Minibinder mutations against a Cannabis sativa RNase H type-1 domain-containing protein

Target, RNase H type-1 domain-containing protein from Cannabis sativa: MGDISKSNCWRKPDEYTVKVNVDGATFEAHQKFGFGCVARDHHGKLIEANSESRWDCVSAEIAEVIGIKEALSWIKRKGWDRVVVESDALVVVQAINSSVHMPSQFGLLVENCRTIVASLNNVLISYVNRSANRAAHCVARGSYLLSGCIFNELNAPLSLCDIVKADAC

Starting binder: SYKITLDDIEEMIDIMKMALQYHQRVYKLSKKKSKITLEKIELLQILIDYFEKNKYKGEYEKLHRIFVKESKFIQ

Folding the sequences together gives this model.
């Protein structure tokens, strides 16, 4: 019997690797969308998280791919050398990791992600179950009122701290 | 034509709770206590309490309007 419990749980990255979890959120009632990014070290400790929300009605997939694009740009600005990016948007992850050309808004965003990945030294983009992406989900949901906020161990909302602590066990 | 649901109200409450947690920690950590941050904390506390007490009364459009109006200050 394989270790099926690990496929449902967030897993610490390898030593010297930063793990970045990403999620998008749509706020249909308010014509907004947002996204959240959470970076953790090999101990599972919060390095930094951030979120953004924008006044626009987009599909969940568009919110997800925008979130990943912004996470990749963030990774580039931070200068982290070895990064695993995780998203629960399977279609988006598969699209970014392929070479398929798609003439659409989604396709243009995917191409932007591929370009940023190509400019980085050692970044992998992986799919995870929603149960392994709870920290990013929390930050994305909070983005409506906390756009542009940068979270660390000292100022992060306690609900995020609780998830990060639970994930590290 | 979008109709506000109870799930939307619960989402607004969760958003406000997370914002409250953040502003409370920022306020506690600051050397100079911001009056604006304190006002955001007080408003969020009032709104959460009001929404929790009223979420089952079926006045979702009223709660939505309050959330949108007050969010402009909190953001």
């Amino acid at each position: 019997m394989g270790d099926i419990s690990k496929s449902n749980c967030w897993r610490k990255p390898d030593e010297y690797t930063v793990k970045v979890n990403v999620d998008g959120a749509t706020f249909e009632a308010h014509q907004k969308f947002g996204f959240g990014c959470v970076a953790r070290d090999h101990h599972g400790k919060l390095i930094e998280a951030n979120s953004e929300s924008r006044w626009d009605c987009v599909s969940a997939e568009i919110a997800e791919v925008i979130g990943i694009k912004e996470a990749l740009s963030w990774i580039k600005r931070k200068g982290w050398d070895r990064v695993v990016v995780e998203s629960d948007a399977l279609v988006v992850v598969q699209a970014i990791n392929s070479s398929v050309h798609m003439p659409s808004q989604f396709g243009l965003l995917v191409e932007n992600c591929r370009t940023i990945v190509a400019s980085l030294n050692n970044v992998l983009i992986s799919y995870v179950n929603r149960s392994a992406n709870r920290a990013a989900h929390c930050v994305a949901r909070g983005s409506y009122l906390l756009s542009g906020c940068i979270f660390n161990e000292l100022n992060a909302p306690l609900s995020l701290c609780d998830i990060v602590k639970a994930d590290a066990c | 034509s979008y109709k506000i649901t109870l799930d939307d109200i619960e989402e607004m409450i969760d958003i406000m709770k997370m914002a409250l947690q953040y502003h409370q920690r920022v306020y506690k950590l600051s050397k100079k206590k911001s009056k604006i941050t304190l006002e955001k904390i007080e408003l969020l506390q009032i709104l959460i309490d009001y929404f929790e007490k009223n979420k089952y009364k079926g006045e979702y459009e009223k709660l939505h309007r309050i959330f949108v109006k007050e969010s402009k200050f909190i953001q």

Every structure and binding outcome here is a computed prediction, and nothing has been measured.

The first mutant, p.Tyr22Gln in binder helix 1, is predicted to impair binding severely relative to the starting design, which serves as the reference. Tyr22 lies against target Leu146, Cys149, Phe151 and Asn155. Glutamine reaches target Pro157 but gives up Cys149 and Asn155, suggesting that a slimmer, polar side chain covers this largely nonpolar patch poorly.

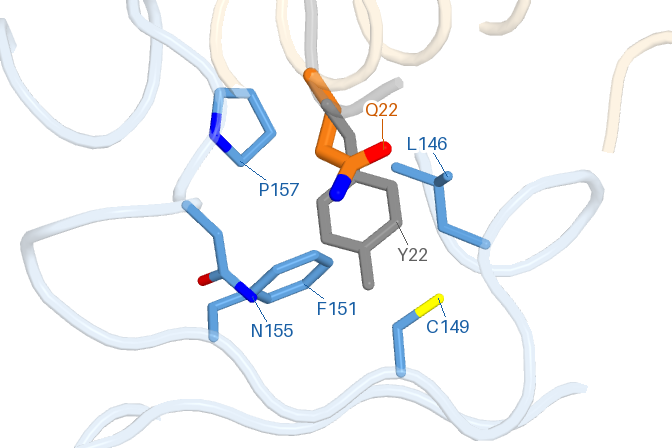
Binder p.Tyr22Gln, with the old side chain in gray, the new one in orange, and target Leu146, Cys149, Phe151, Asn155 and Pro157 in blue. These views use one predicted model apiece and draw its polar contacts as dashes; the text follows the consensus of the predictions, so the two can differ.

With p.Tyr22Trp and p.Ser71Glu, predicted binding is essentially unchanged. Tryptophan keeps target Leu146, Cys149 and Phe151 and exchanges Asn155 for Pro157. In binder helix 3, Glu71 forms a hydrogen bond to target Tyr144, which serine only grazes, while binder Arg25 loses its bond to the target Glu153 backbone. Another aromatic ring appears acceptable at position 22, although opposing effects could cancel. Neither mutation is kept.

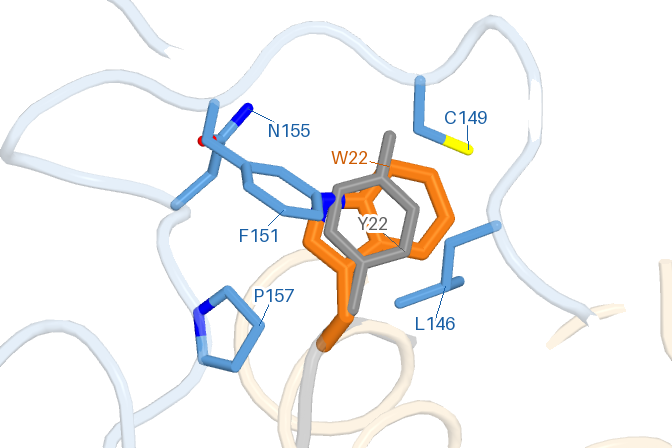
Binder p.Tyr22Trp beside target Leu146, Cys149, Phe151, Asn155 and Pro157.

The pair p.Ala19Val and p.Leu44Ile is computed to be strongly unfavorable. In helix 1, Val19 meets target Leu145 and Leu146 as alanine does, but binder Met12, Ile15 and Met18 lose target His30, Tyr144 and Phe151, respectively. The branched valine may keep the helix from seating closely. The helix 2 mutation at position 44 removes a faint contact with target Leu145 and could also contribute.

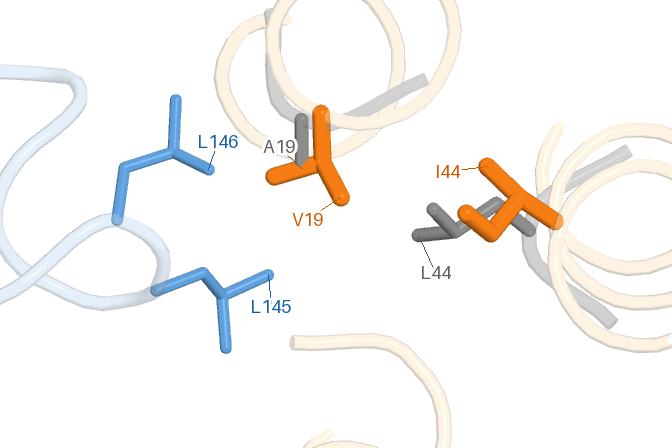
Binder p.Ala19Val and p.Leu44Ile with target Leu145 and Leu146.

Combining p.Ile4Trp, p.Ile15Pro and p.Tyr22Met is predicted to be highly deleterious. The mutant cannot be placed reliably on the target, so its contacts are unknown. In the reference, binder Ile15 rests on target Phe27, Tyr144 and Leu145, whereas loop residue Ile4 only brushes target Ala29. Proline lacks a backbone amide hydrogen and may disrupt helix 1, which also loses its ring at position 22.

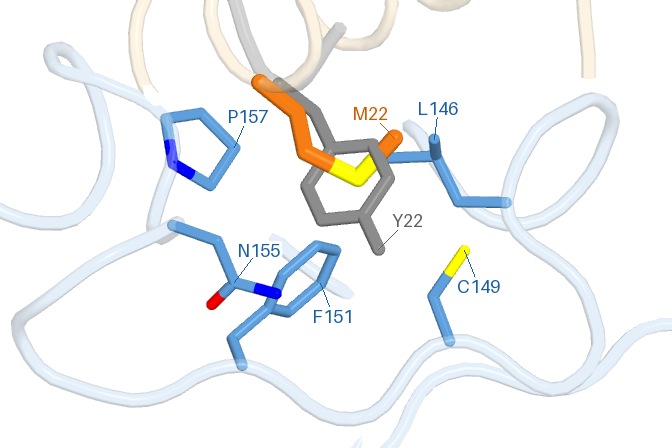
Binder p.Tyr22Met with target Leu146, Cys149, Phe151, Asn155 and Pro157.

Predicted binding is reduced for p.Asp14Glu, p.Ile15Val and p.Gln21Glu, all in helix 1. Val15 keeps target Leu145 and gains Arg141 but no longer reaches Phe27 or Tyr144. Glu21 preserves the hydrogen bonds to target Leu158 and Ser159, and neither acid at position 14 makes a lasting contact. Weaker packing against the target's aromatic rings is a plausible cause, though it is not isolated.

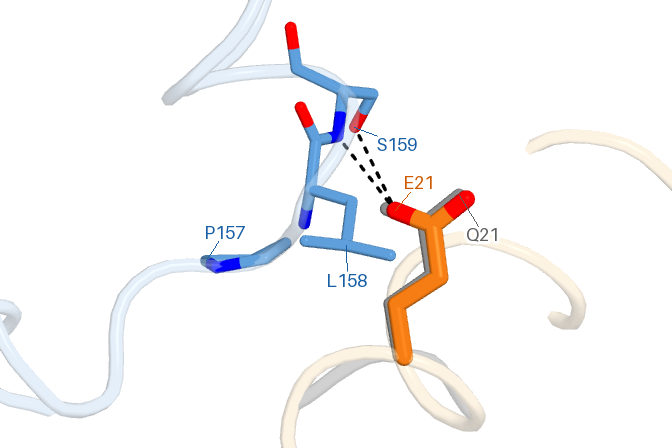
Binder p.Gln21Glu near target Pro157, Leu158 and Ser159.

On its own, p.Asp14Thr is predicted to be neutral. Threonine leans against target Arg141, which the aspartate does not steadily engage, and binder Gln75 gains a hydrogen bond to the target Tyr144 backbone. Binder Met18 meanwhile loses target Leu146 and Phe151. These shifts may offset each other, and the reference stays the same.

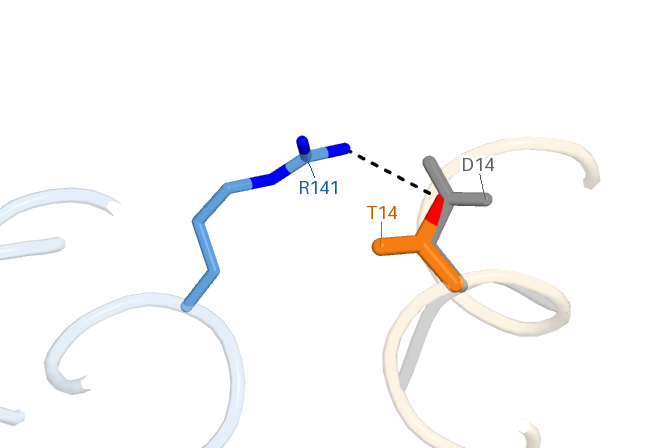
Binder p.Asp14Thr next to target Arg141.

A mutant carrying p.Met16Trp, p.Gln21Trp and p.Val26Ala is predicted to impair binding greatly, and it yields no trustworthy bound arrangement. Binder Met16 and Val26 are marginal to the reference interface, but Gln21 hydrogen bonds to the backbone of target Leu158 and Ser159 and to the Ser159 side chain. A bulky indole is unlikely to reproduce that network, although the other mutations may share the blame.

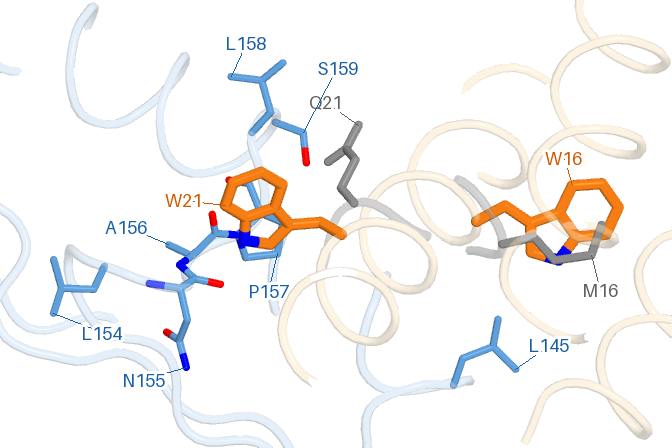
Binder p.Gln21Trp and p.Met16Trp with target Leu145 and the stretch from Leu154 to Ser159.

Together, p.Ala19Ser and p.Phe67Leu are computed to be very unfavorable. Ser19 still touches target Leu145 and Leu146, placing a hydroxyl against nonpolar side chains. In helix 3, Leu67 retains target Tyr144 and gains Leu145 but loses His30. Binder Ile15 also parts from target Phe27. The cost could come from burying a polar group, removing the ring, or both.

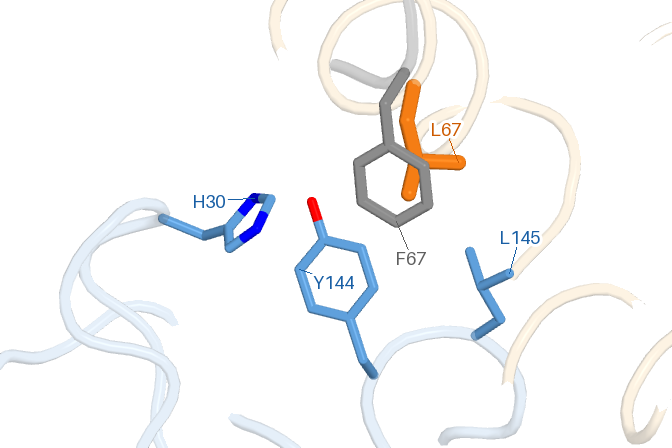
Binder p.Phe67Leu among target His30, Tyr144 and Leu145.

The single mutation p.His64Phe, in helix 3, is predicted to improve binding. Histidine hydrogen bonds to target His30 and the Ala29 backbone, whereas phenylalanine simply rests against both residues. Binder Phe67 gains target Leu145, and binder Gln75 bonds to the target Tyr144 backbone. Polar groups must shed water to pair, so the original bonds may be worth less than nonpolar packing here. This mutant becomes the reference.

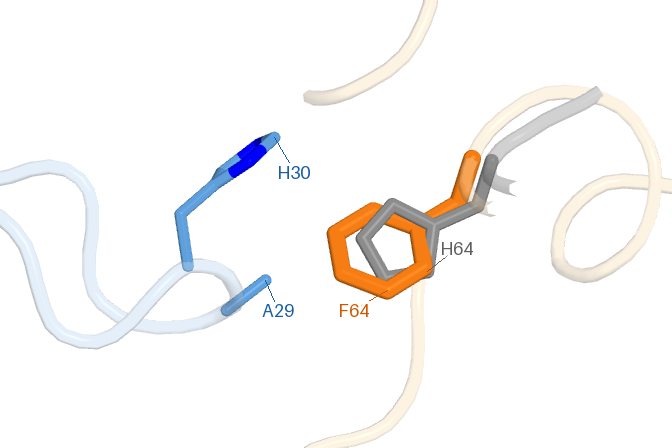
Binder p.His64Phe beside target Ala29 and His30.

Adding p.Met16Leu and p.Met18Val is predicted to be deleterious. Position 16 only skims target Leu145 with either side chain. Met18 extends from helix 1 to target Cys138, Gly142, Leu146 and Pro157, while valine reaches just Gly142 and Pro157. The long, flexible methionine probably fills space that a short, branched residue leaves open.

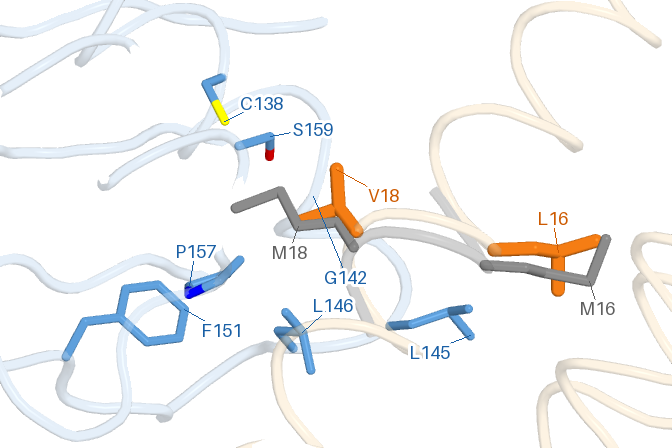
Binder p.Met18Val and p.Met16Leu with target residues including Cys138, Gly142, Leu145, Leu146 and Pro157.

For p.Gln21Glu with p.Phe64Leu, predicted binding is improved. Glu21 keeps the hydrogen bonds to target Leu158 and Ser159, where a carboxylate is a suitable acceptor, and Leu64 keeps target Ala29 and His30. Elsewhere, binder Asp14 gains a salt bridge to target Arg141. The unchanged contacts at the mutated sites do not explain the gain, and Glu21 also occurs in an unfavorable mutant above, so neither mutation earns sole credit. Both enter the reference.

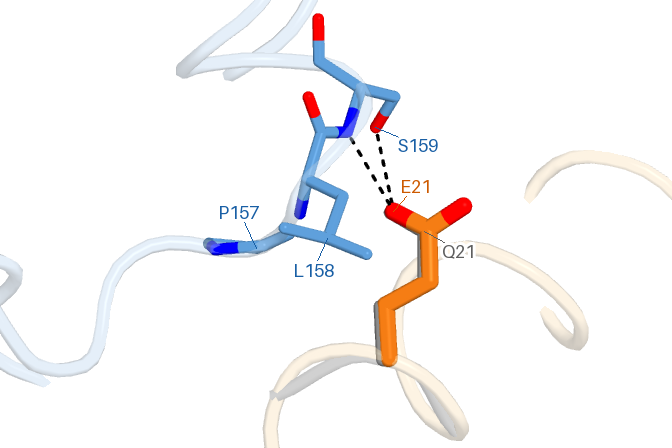
Binder p.Gln21Glu alongside target Pro157, Leu158 and Ser159.

The combination of p.Tyr2His, p.Tyr22Gln and p.Ile74Lys is computed to be strongly unfavorable, and no dependable complex emerges. In the reference, binder Tyr2 lies on target Glu28 and Ala29, and binder Ile74 on target Leu145. The earlier result for p.Tyr22Gln alone suggests that it could account for much of the loss. A charged lysine facing leucine may add to it.

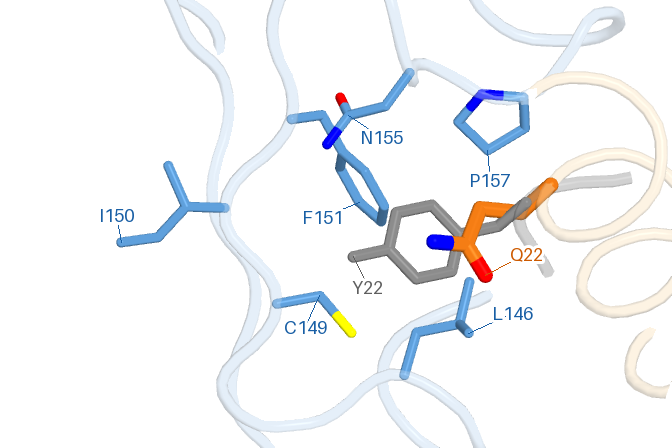
Binder p.Tyr22Gln with target Leu146, Cys149, Ile150, Phe151, Asn155 and Pro157.

Predicted binding is sharply reduced by p.Ala19Gly, p.Phe67Leu and p.Ser71Asp, and the binder's placement becomes uncertain. Glycine removes the methyl group facing target Leu145 and Leu146 and tends to loosen helices. Helix 3 loses the ring that spans target His30, Tyr144 and Leu145, and acquires a charge where Ser71 meets target Tyr144. Any of these could matter.

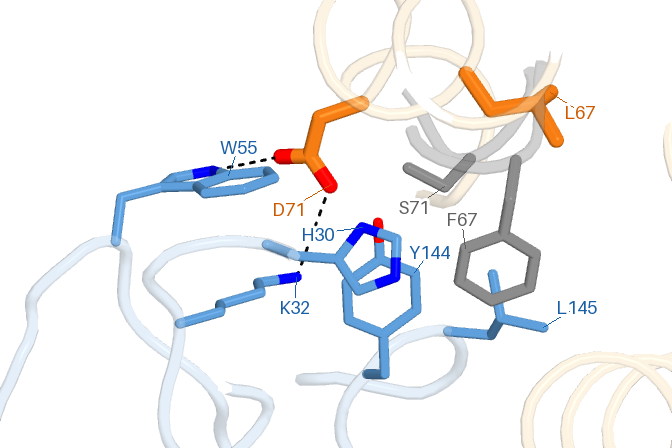
Binder p.Phe67Leu and p.Ser71Asp with target His30, Lys32, Trp55, Tyr144 and Leu145.

Introducing p.Ala19Asn and p.Ile74Trp is predicted to be severely deleterious. There is no reliable model of the new contacts. Both original side chains touch target Leu145, and both replacements are larger, so crowding is a reasonable guess. Asparagine also brings a polar amide to a nonpolar site.

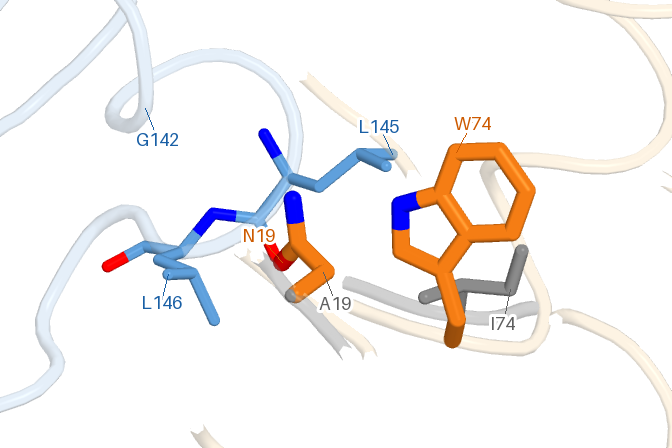
Binder p.Ala19Asn and p.Ile74Trp, superimposed on the reference pose, with target Gly142, Leu145 and Leu146.

The helix 1 mutations p.Glu11Asp, p.Arg25Met and p.Leu29Phe are predicted to impair binding markedly. Arg25 hydrogen bonds to the backbone of target Leu154 and Ala156, which the methionine side chain cannot do, and Met25 retains only target Asn155. Leu29 sits against target Leu154 and Asn155, but Phe29 hardly reaches Leu154. Asp11 gains a salt bridge to target Arg141, apparently too little to offset the looser hold on the target loop.

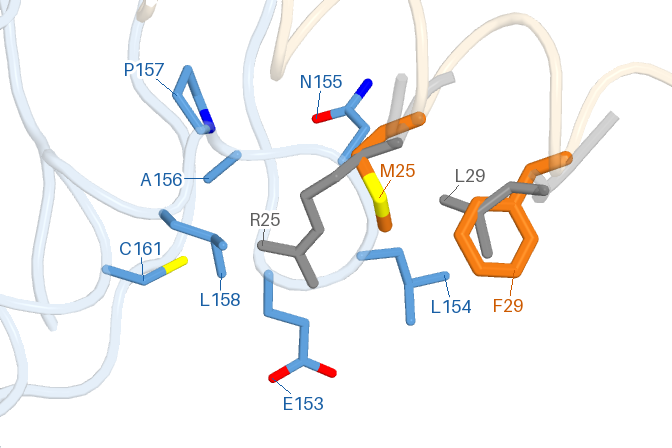
Binder p.Arg25Met and p.Leu29Phe with target Glu153 through Leu158 and Cys161.

A mutant with p.Val68Thr, p.Ile74Leu and p.Gln75Met, toward the binder's C terminus, is predicted to be beneficial. Met75 keeps target Leu145 and adds Trp55, Leu74 stays on target Leu145, and Thr68 remains peripheral. Binder Glu11 gains target Phe27, while binder Phe67 and Ser71 lose target Leu145 and Tyr144, respectively. Methionine packs well against aromatic rings and may supply the gain, but its share is not isolated. All three mutations join the reference.

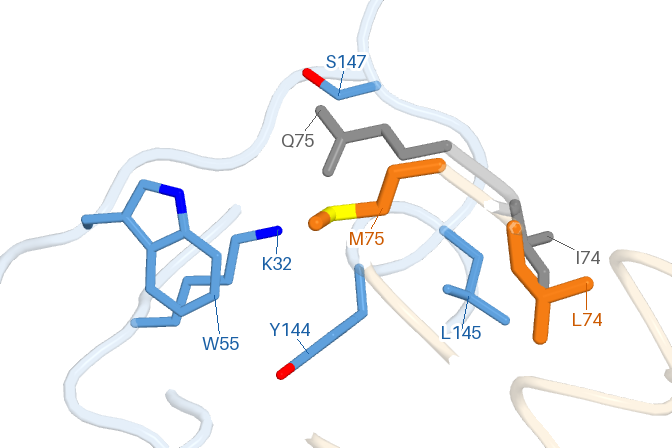
Binder p.Gln75Met and p.Ile74Leu with target Lys32, Trp55, Tyr144, Leu145 and Ser147.

At the binder's terminal residue, p.Met75Tyr is computed to be highly unfavorable. Tyrosine touches target Ser147 and leaves both Trp55 and Leu145. Its rigid ring seems unable to settle where the flexible methionine fits, or even to keep the Leu145 contact that glutamine makes. Met75 is retained.

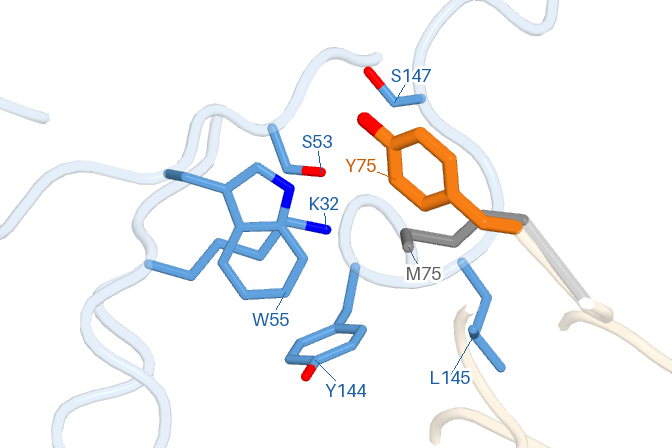
Binder p.Met75Tyr with target Lys32, Ser53, Trp55, Tyr144, Leu145 and Ser147.

The best design overall carries p.Gln21Glu, p.His64Leu, p.Val68Thr, p.Ile74Leu and p.Gln75Met. Its predicted binding is greatly improved over the start, and its interface is modelled with confidence.

Final binder: SYKITLDDIEEMIDIMKMALEYHQRVYKLSKKKSKITLEKIELLQILIDYFEKNKYKGEYEKLLRIFTKESKFLM

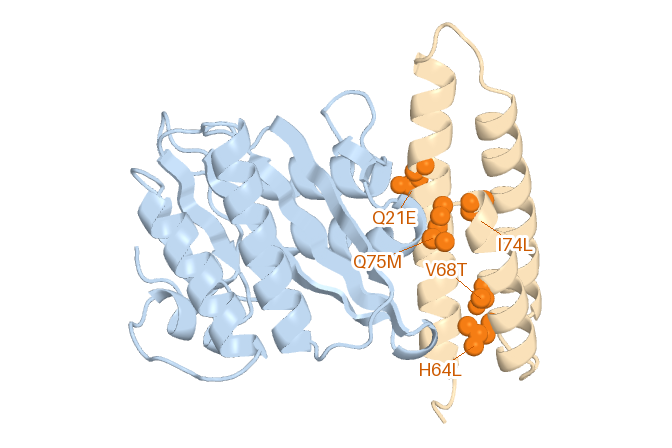
The whole final complex, with the target in pale blue, the binder in pale orange, and side chains that differ from the start as orange spheres.

The predictions favor a binder whose helix 1 lays a closely fitted nonpolar face over target Leu145, Leu146 and their neighbors. That means isoleucine at binder position 15 to reach target Phe27 and Tyr144, a long methionine at 18 to reach target Cys138, a small alanine at 19, and an aromatic ring at 22 against target Cys149 and Phe151. The evidence is direct for position 22, while positions 15, 18 and 19 change only alongside others.

Along the target segment from Leu154 to Ser159, the models favor hydrogen bonds to the backbone, from glutamate or glutamine at binder position 21 and arginine at 25, with Leu29 packing alongside. Binder Asp14 can pair with target Arg141, although threonine is tolerated there in the starting design.

In and after helix 3, the predictions favor phenylalanine or leucine over histidine at 64, even though Leu64 is not among the final design's steady contacts. They also support keeping Phe67, an aliphatic residue at 74, and a flexible methionine at 75 against target Trp55 and Leu145. They argue against glutamine at 22 and tyrosine at 75 and, from combined mutations, against proline in helix 1, shorter side chains at 15 or 18, replacing Ala19, a bulky ring at 21, and giving up the backbone hydrogen bonds made by Arg25.